The target was the carbon storage regulator.

Target sequence: MLSLQMKSGEYVTIGDNVVVQVFRDSGPQFRVSIKAPREIPIVRGAVLERTGQERPDGLYNRGPRKSPSEQIRSARKLEEIAKKKEGWQKEAEVRSDAMAEMDRILSNMDQNSAEIRYLRFQLERMVQASNFNKVSTGLQAG

Starting binder sequence: QSEPRREFERLARASGGSPEGLFAAFAIFARRRAESVSPEEAEELRRIARLSEKLVRMMRARQ

Predicted structure:
């Protein structure tokens, strides 16, 4: 079975009459376009298996094997991504803890002070901005 | 009193509402207010300022 690494938008030909083109999406999915003569059926594997047909021979369970050097690079990349996520999570925890402490301090101060009320208002605004996963998706601020 | 508020609003507007800009403005405002309150309240406001400044440094280091 032939295994290829391809960039988004690259294509491969199979004989004279079949073209396969691959695109990367931003998520876990890829878009695959297949052009073939009408007499060559194109069936998704999930459809094939749902209708009781056996899986074709030669399929990889987890994808093609990488070389030892590629395996090391992939593992290092995964470790780097995990470290960045851990750093982002820890930073978010520190920010959340600090904002909660600021709110605690301000709540124990003179609430008749316009400056203290203004600080609390701004802190609440920062907390809301920090908690929103996405603000105004599809909406434009005026 | 209105001068610290104006400075906070200026910094916050210039930052586009980013968390870094808001925390920077928060620290300045808290330190200014600490000059006009009781010593115990001033210490609490300085704690707020130090927390805000720490977060600004952390966010800048990530950039």
């Amino acid at each position: 079975m032939l295994s290829l690494q391809m960039k988004s938008g690259e294509y491969v030909t199979i004989g004279d009459n079949v073209v396969v083109q691959v695109f990367r999406d931003s998520g876990p999915q890829f878009r695959v376009s297949i052009k073939a003569p009408r007499e060559i059926p194109i069936v998704r594997g999930a459809v094939l298996e749902r209708t009781g047909q056996e899986r074709p021979d030669g399929l990889y369970n987890r994808g093609p094997r990488k070389s030892p050097s590629e395996q090391i690079r992939s593992a290092r990349k995964l470790e780097e991504i995990a470290k960045k996520k851990e750093g982002w999570q820890k930073e978010a925890e520190v920010r959340s803890d600090a904002m909660a402490e600021m709110d605690r301090i301000l709540s124990n101060m003179d609430q008749n002070s316009a400056e203290i009320r203004y600080l609390r208002f701004q802190l609440e605004r920062m907390v809301q901005a920090s908690n929103f996963n996405k603000v105004s998706t599809g909406l434009q601020a005026g | 009193q209105s001068e610290p508020r104006r400075e906070f609003e200026r910094l916050a507007r210039a930052s586009g509402g980013s968390p870094e800009g808001l925390f920077a403005a928060f620290a300045i405002f808290a330190r200014r207010r600490a000059e006009s309150v009781s010593p115990e309240e001033a210490e609490e406001l300085r704690r707020i300022a130090r927390l805000s400044e720490k977060l600004v440094r952390m966010m800048r280091a990530r950039q």

All structures and binding effects described here were computed rather than measured.

## Design 1: positions 8, 29 and 33

Valine in place of binder Phe8, tryptophan in place of Phe29 and asparagine in place of Arg33 were compared with the starting binder, which held the predicted advantage and remained the running best. Originally, Phe8 lay against target Tyr118 and Gln122, Phe29 against target Glu115 and Leu119, and Arg33 against that same glutamate. The variant could not be placed reliably on the target, so its contacts offered no explanation.

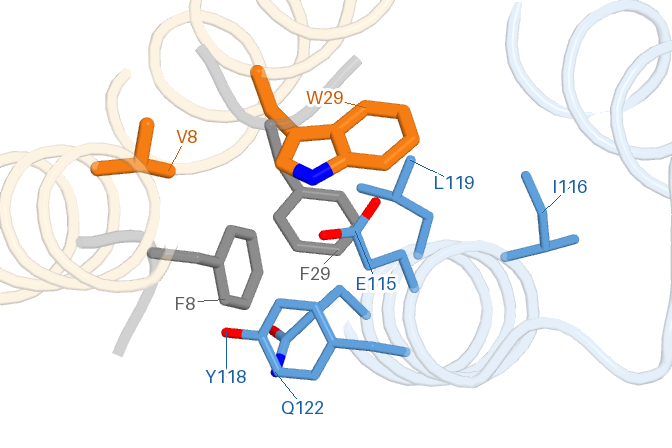
Tryptophan in place of Phe29 and valine in place of Phe8, with old side chains gray, new ones orange, and target Glu115, Tyr118, Leu119 and Gln122 blue. Each close-up shows one of several predicted models, with close polar atoms joined by dashes; some don't hold up in repeat predictions, and the text doesn't count them.

## Design 2: positions 28, 44 and 45

Arginine in place of both Ile28 and Glu44, with phenylalanine in place of Leu45, was predicted to be highly beneficial for binding, and this design became the running best. Position 28 made no consistent contact before or after. Arg44 retained the contact with target Ile105, added Met109 and hydrogen-bonded to the backbone of Asn108. Whereas Leu45 had met only target Met109, Phe45 also reached Ile116 and Leu119. The ring plausibly filled this hydrophobic patch better, although no change was tested alone.

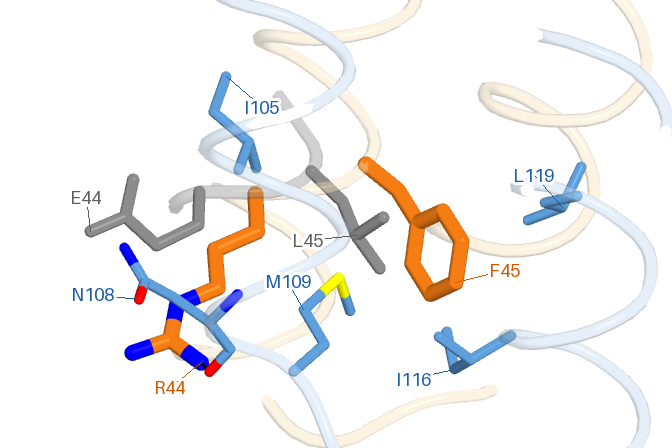
Arginine in place of Glu44 and phenylalanine in place of Leu45, beside target Ile105, Asn108, Met109, Ile116 and Leu119.

## Design 3: position 30

Leucine in place of Ala30 improved predicted affinity and was carried forward into the running best. Alanine had made no lasting contact, whereas leucine reached target Leu119, probably extending the hydrophobic cluster formed by binder Phe26, Phe29 and Phe45.

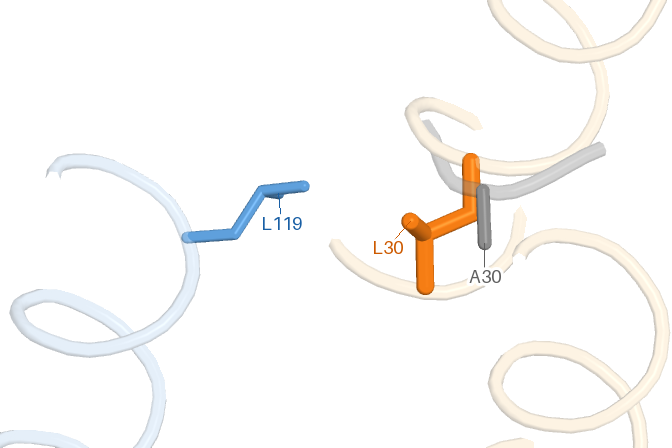
Leucine in place of Ala30, beside target Leu119.

## Design 4: position 62

Proline in place of Arg62 left modelled binding about where it was and was not retained. Arginine had rested against target Glu91 but near the like charge of Arg95, while proline made no steady contact. Losing a contact and a repulsion together may have had little net cost.

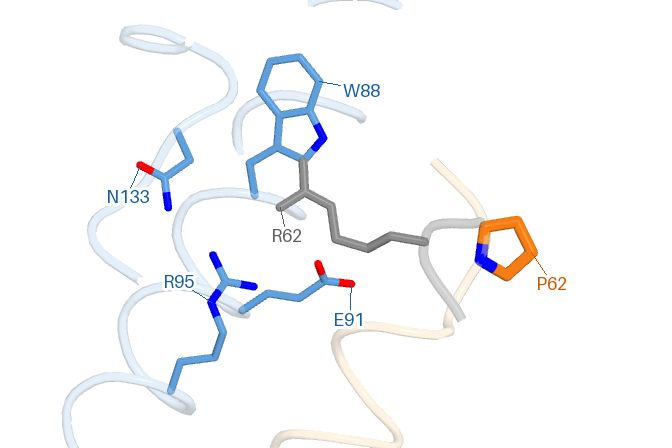
Proline in place of Arg62, with target Trp88, Glu91 and Arg95.

## Design 5: position 52

The binder received alanine in place of Ser52, with no net effect on predicted binding, and serine was kept. Both residues only grazed target Met102, which gained a contact with binder Leu55 and lost one with Phe26. The hydroxyl appeared dispensable.

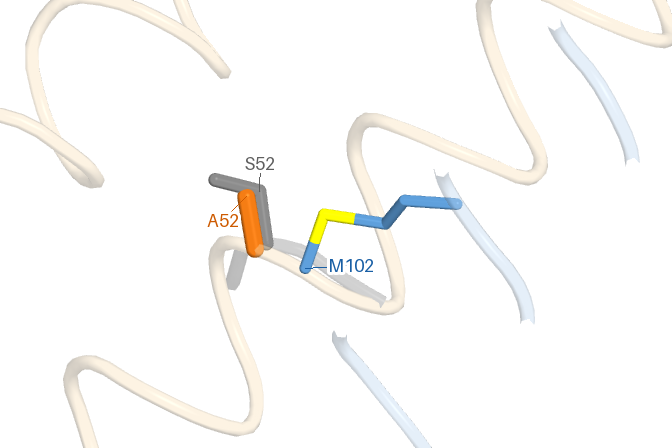
Alanine in place of Ser52, beside target Met102.

## Design 6: position 62

With asparagine in place of Arg62, computed binding strength seemed level with the running best, which stood. Asparagine hydrogen-bonded to target Glu91, where arginine had packed, and removed the positive charge near target Arg95. Like the proline result, this suggested a tolerant position.

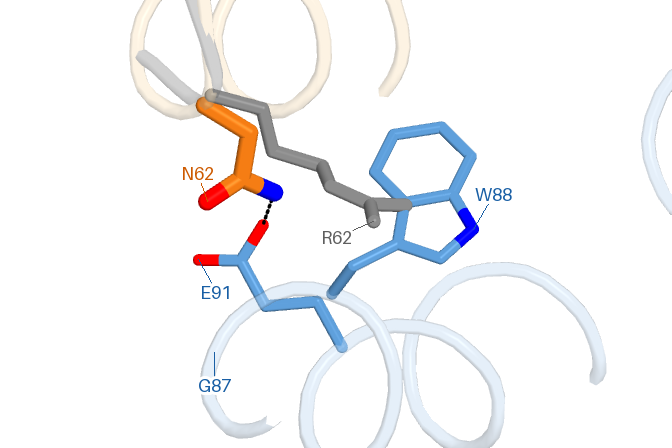
Asparagine in place of Arg62, with the old binder overlaid on the new pose, near target Gly87, Trp88 and Glu91.

## Design 7: position 41

Glutamine in place of Glu41 tied with the running best in predicted binding and was not adopted. Both side chains lay against target Met109, a contact that apparently did not need the negative charge.

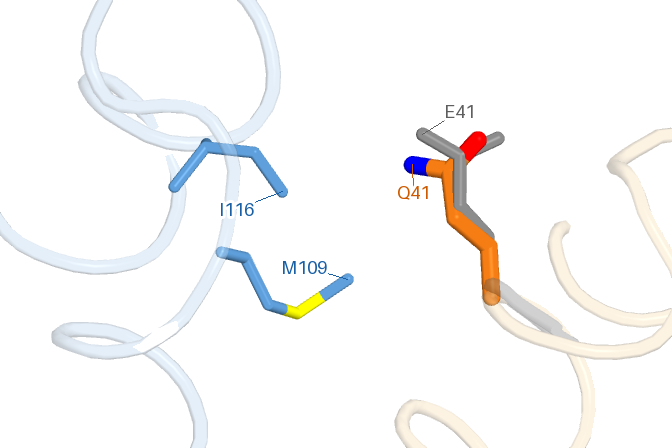
Glutamine in place of Glu41, with target Met109 and Ile116.

## Design 8: position 29

Tyrosine in place of Phe29 was predicted to be neutral for binding, so phenylalanine stayed. The ring remained against target Leu119 but traded contact with Tyr118 for a hydrogen bond to Glu115, perhaps an even exchange.

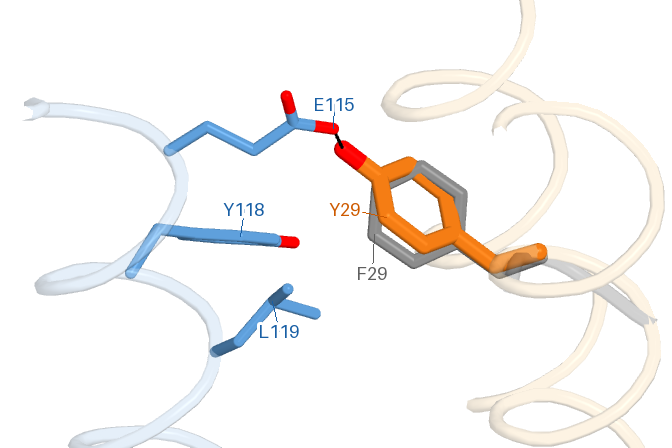
Tyrosine in place of Phe29, beside target Glu115, Tyr118 and Leu119.

## Design 9: position 22

Histidine in place of Leu22 brought no appreciable departure in predicted affinity and was set aside. Each residue leaned on target Met126, suggesting that this position could accommodate a more polar side chain of similar size.

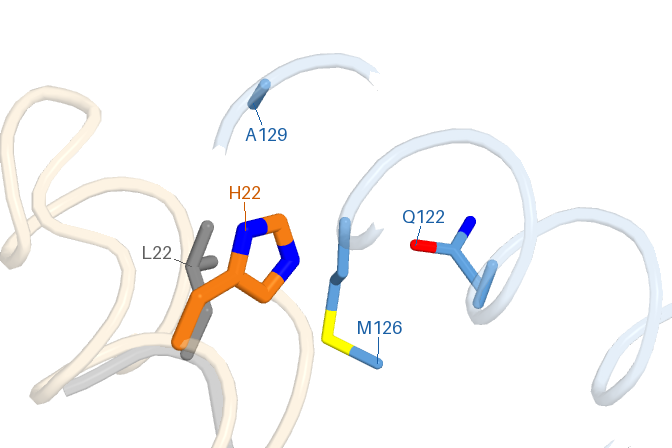
Histidine in place of Leu22, with target Gln122, Met126 and Ala129.

## Design 10: positions 9, 33 and 41

Lysine in place of Glu9, aspartate in place of Arg33 and proline in place of Glu41 shifted predicted binding sharply for the worse and were discarded. The hydrogen bond from Glu9 to target Tyr118 gave way to a glancing contact, and binder Phe29 lost that tyrosine too. Arg33 had formed a salt bridge with target Glu115 in the running best, whereas Asp33 brought two negative charges together. Pro41 kept only a trace of the contact with target Met109. Repulsion was a likely contributor, but could not be separated from the other losses.

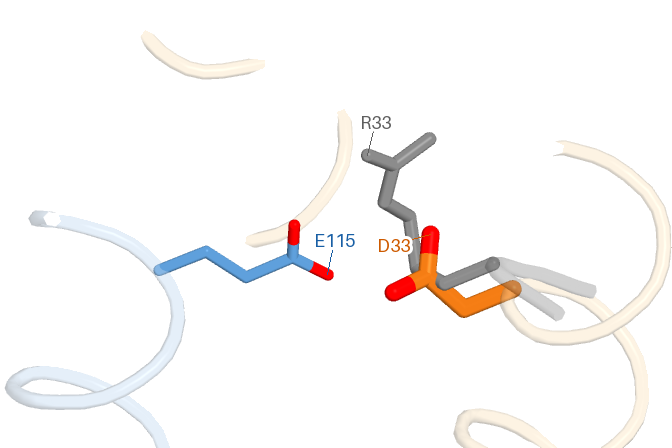
Aspartate in place of Arg33, beside target Glu115.

## Design 11: position 44

Lysine was put in place of Arg44, and no net effect on modelled binding followed, so arginine remained. Both lay along target Ile105 and Met109, presumably through the aliphatic stem that they share.

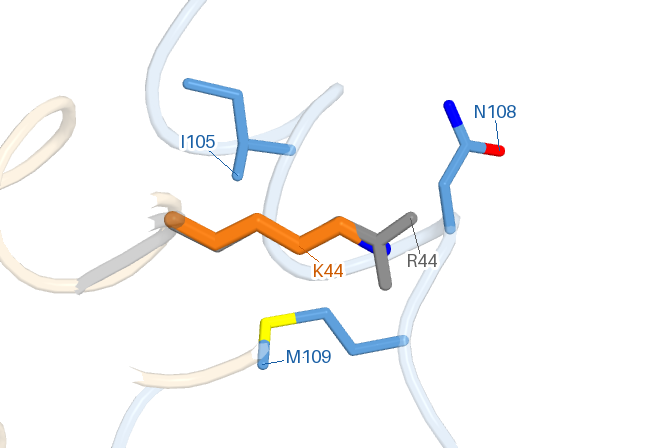
Lysine in place of Arg44, with target Ile105, Asn108 and Met109.

## Design 12: positions 5, 23 and 30

With aspartate in place of Arg5, histidine in place of Phe23 and alanine in place of Leu30, predicted binding was far weaker than for the running best, which was retained. Position 5 still met target Tyr118. His23 kept target Met99 and Met126 but lost Met102, and Ala30 no longer reached target Leu119. Binder Pro19, Phe29 and Phe45 also parted from target Ser130, Tyr118 and Leu119, respectively, although Phe29 gained target Glu115. Reversing the change from design 3 probably explained part of the decline, and a polar ring among methionines may have added to it.

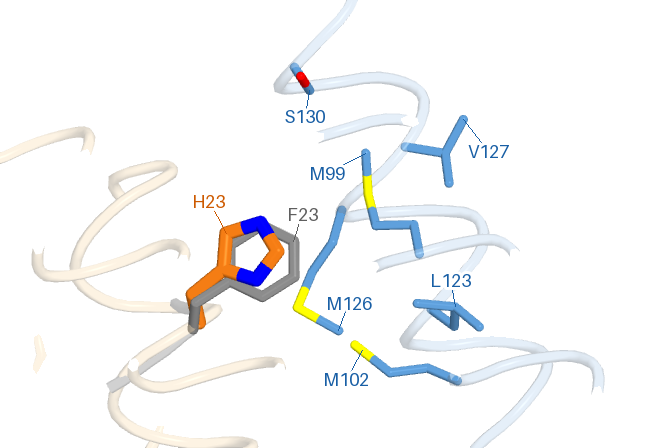
Histidine in place of Phe23, with target Met99, Met102 and Met126.

## Design 13: positions 5, 9 and 45

Phenylalanine in place of Arg5, serine in place of Glu9 and tryptophan in place of Phe45 were set against the running best, which kept both the predicted advantage and its place. Phe5 touched target Ala114 as well as Tyr118, but Ser9 lacked the hydrogen bond to that tyrosine. Trp45 retained its predecessor's partners and reached target Glu115, as did binder Pro4. Meanwhile, binder Phe29, Leu30 and Glu41 lost target Tyr118, Leu119 and Met109, respectively. The bulky indole may have displaced its neighbours, though the missing hydrogen bond could also have mattered.

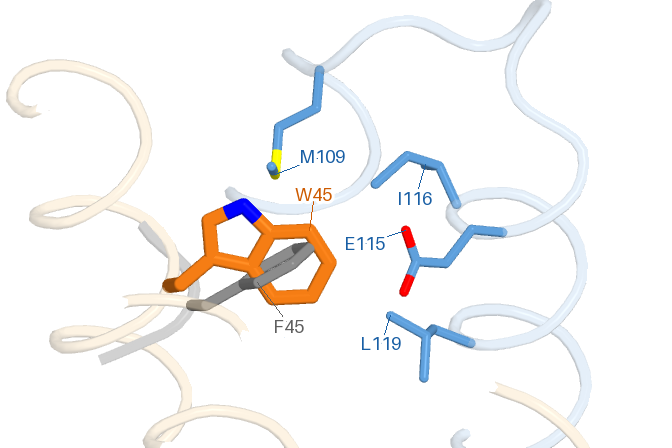
Tryptophan in place of Phe45, beside target Met109, Glu115, Ile116 and Leu119.

## Design 14: positions 19, 23 and 52

Valine in place of Pro19, histidine in place of Phe23 and alanine in place of Ser52 were together predicted to be detrimental to binding and were dropped. Position 19 moved from target Ser130 to Ala129. His23 hydrogen-bonded to target Arg95 but again lost Met102, which position 52 still only brushed. Binder Phe26 exchanged target Met102 for Gln122, and binder Met58 lost target Arg95. Because Ala52 alone had been neutral, even with Phe26 separated from that methionine, the other two changes were the likelier causes.

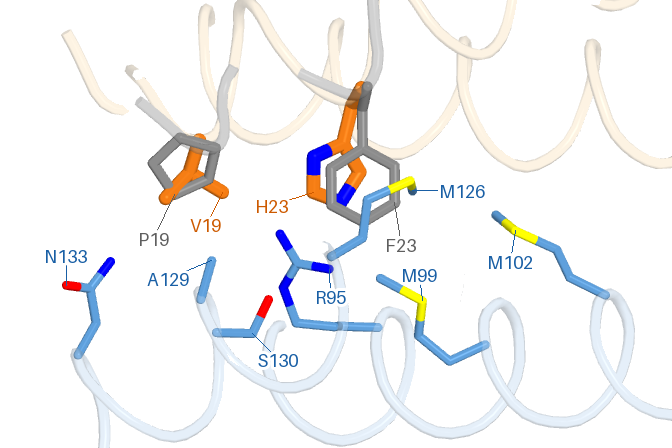
Histidine in place of Phe23 and valine in place of Pro19, with target Arg95, Met99, Met102, Met126, Ala129 and Ser130.

## Design 15: positions 33, 45 and 55

Phenylalanine in place of both Arg33 and Leu55, with tyrosine in place of Phe45, produced a large decline in predicted affinity, and the running best stood. Phe33 still touched target Glu115 but could not form the salt bridge. Tyr45 kept target Met109, Ile116 and Leu119 while bringing a hydroxyl to that nonpolar patch. Phe55 held target Arg95 and Met99 but lost Ala98, and binder Phe26 lost target Met102. Lost charge pairing, added polarity and extra bulk could each have contributed.

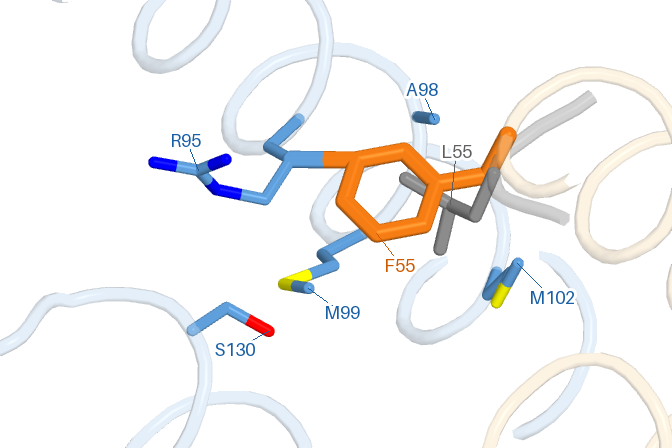
Phenylalanine in place of Leu55, with target Arg95, Ala98, Met99 and Met102.

## Design 16: positions 26, 29 and 55

Asparagine in place of Phe26, methionine in place of Phe29 and tryptophan in place of Leu55 shifted computed binding very unfavourably and were not kept. Phe26 had spanned target Met102, Leu119, Leu123 and Met126. Phe29 had covered target Tyr118 and Leu119, and Leu55 had met target Arg95, Ala98 and Met99. No trustworthy arrangement emerged for the new complex, so disruption of the hydrophobic centre remained only a plausible explanation.

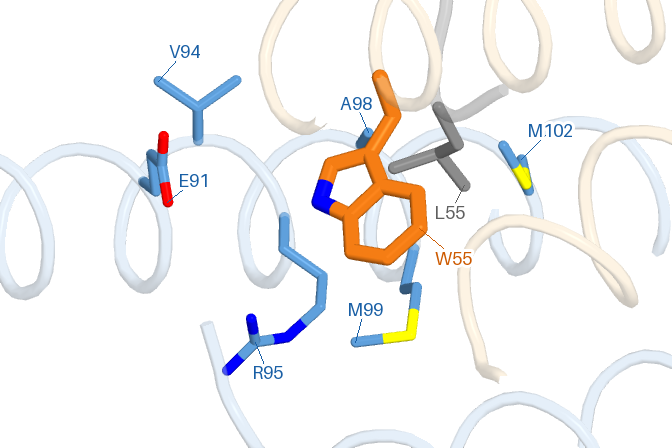
Tryptophan in place of Leu55, with target Val94, Arg95, Ala98 and Met99.

## Design 17: position 47

The binder was given leucine in place of Arg47, with no net effect on predicted binding, and the running best was unchanged. Arginine had lain on target Ile105 and formed a salt bridge with Glu101, but close to the like charge of Arg104. Leucine merely skimmed target Ile105, so relief of repulsion may have offset the lost interactions.

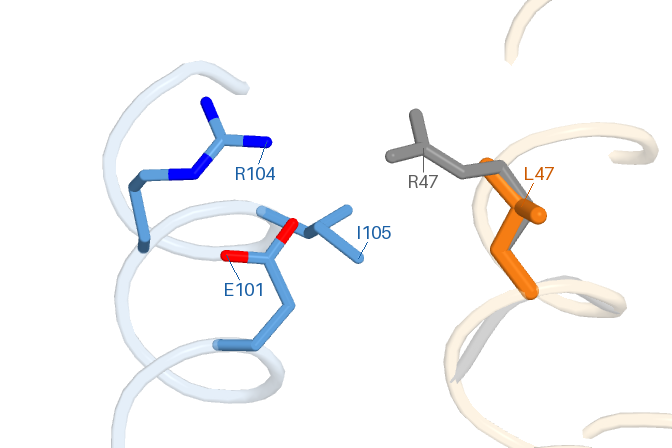
Leucine in place of Arg47, with target Glu101, Arg104 and Ile105.

## What the predictions favoured

Design 3 was the best overall, with predicted binding far better than at the start. It carried Arg28, Leu30, Arg44 and Phe45.

Final binder sequence: QSEPRREFERLARASGGSPEGLFAAFARFLRRRAESVSPEEAERFRRIARLSEKLVRMMRARQ

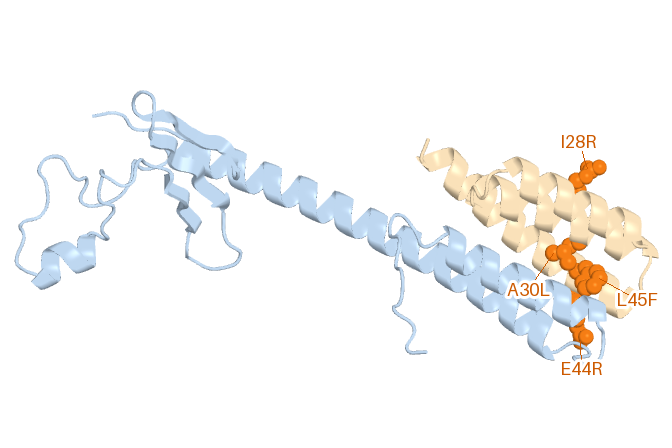
The final complex, with the target pale blue, the binder pale orange and side chains that differ from the start as orange spheres.

The predictions favoured broad hydrophobic coverage of the target's helices. Binder Phe23 and Phe26 occupied the methionine-rich surface around target Met102 and Met126, while binder Phe29, Leu30 and Phe45 converged on target Leu119. Leucine at position 30 was the only gain shown in isolation. Binder Ile48, Leu51, Leu55 and Met58 continued the nonpolar face, although only Leu55 among them was varied. At the rim, the best design paired binder Glu9 with target Tyr118 and binder Arg33 with target Glu115, and either arginine or lysine served at position 44.

Binder positions 22, 29, 41, 47, 52 and 62 tolerated the single changes tried without benefit. The cautions were less certain, since all came from combined changes. The predictions favoured avoiding polar residues at binder positions 23 and 26, side chains larger than phenylalanine at 45 or leucine at 55, and loss of the polar pairings at 9 and 33, particularly by placing a negative charge beside target Glu115.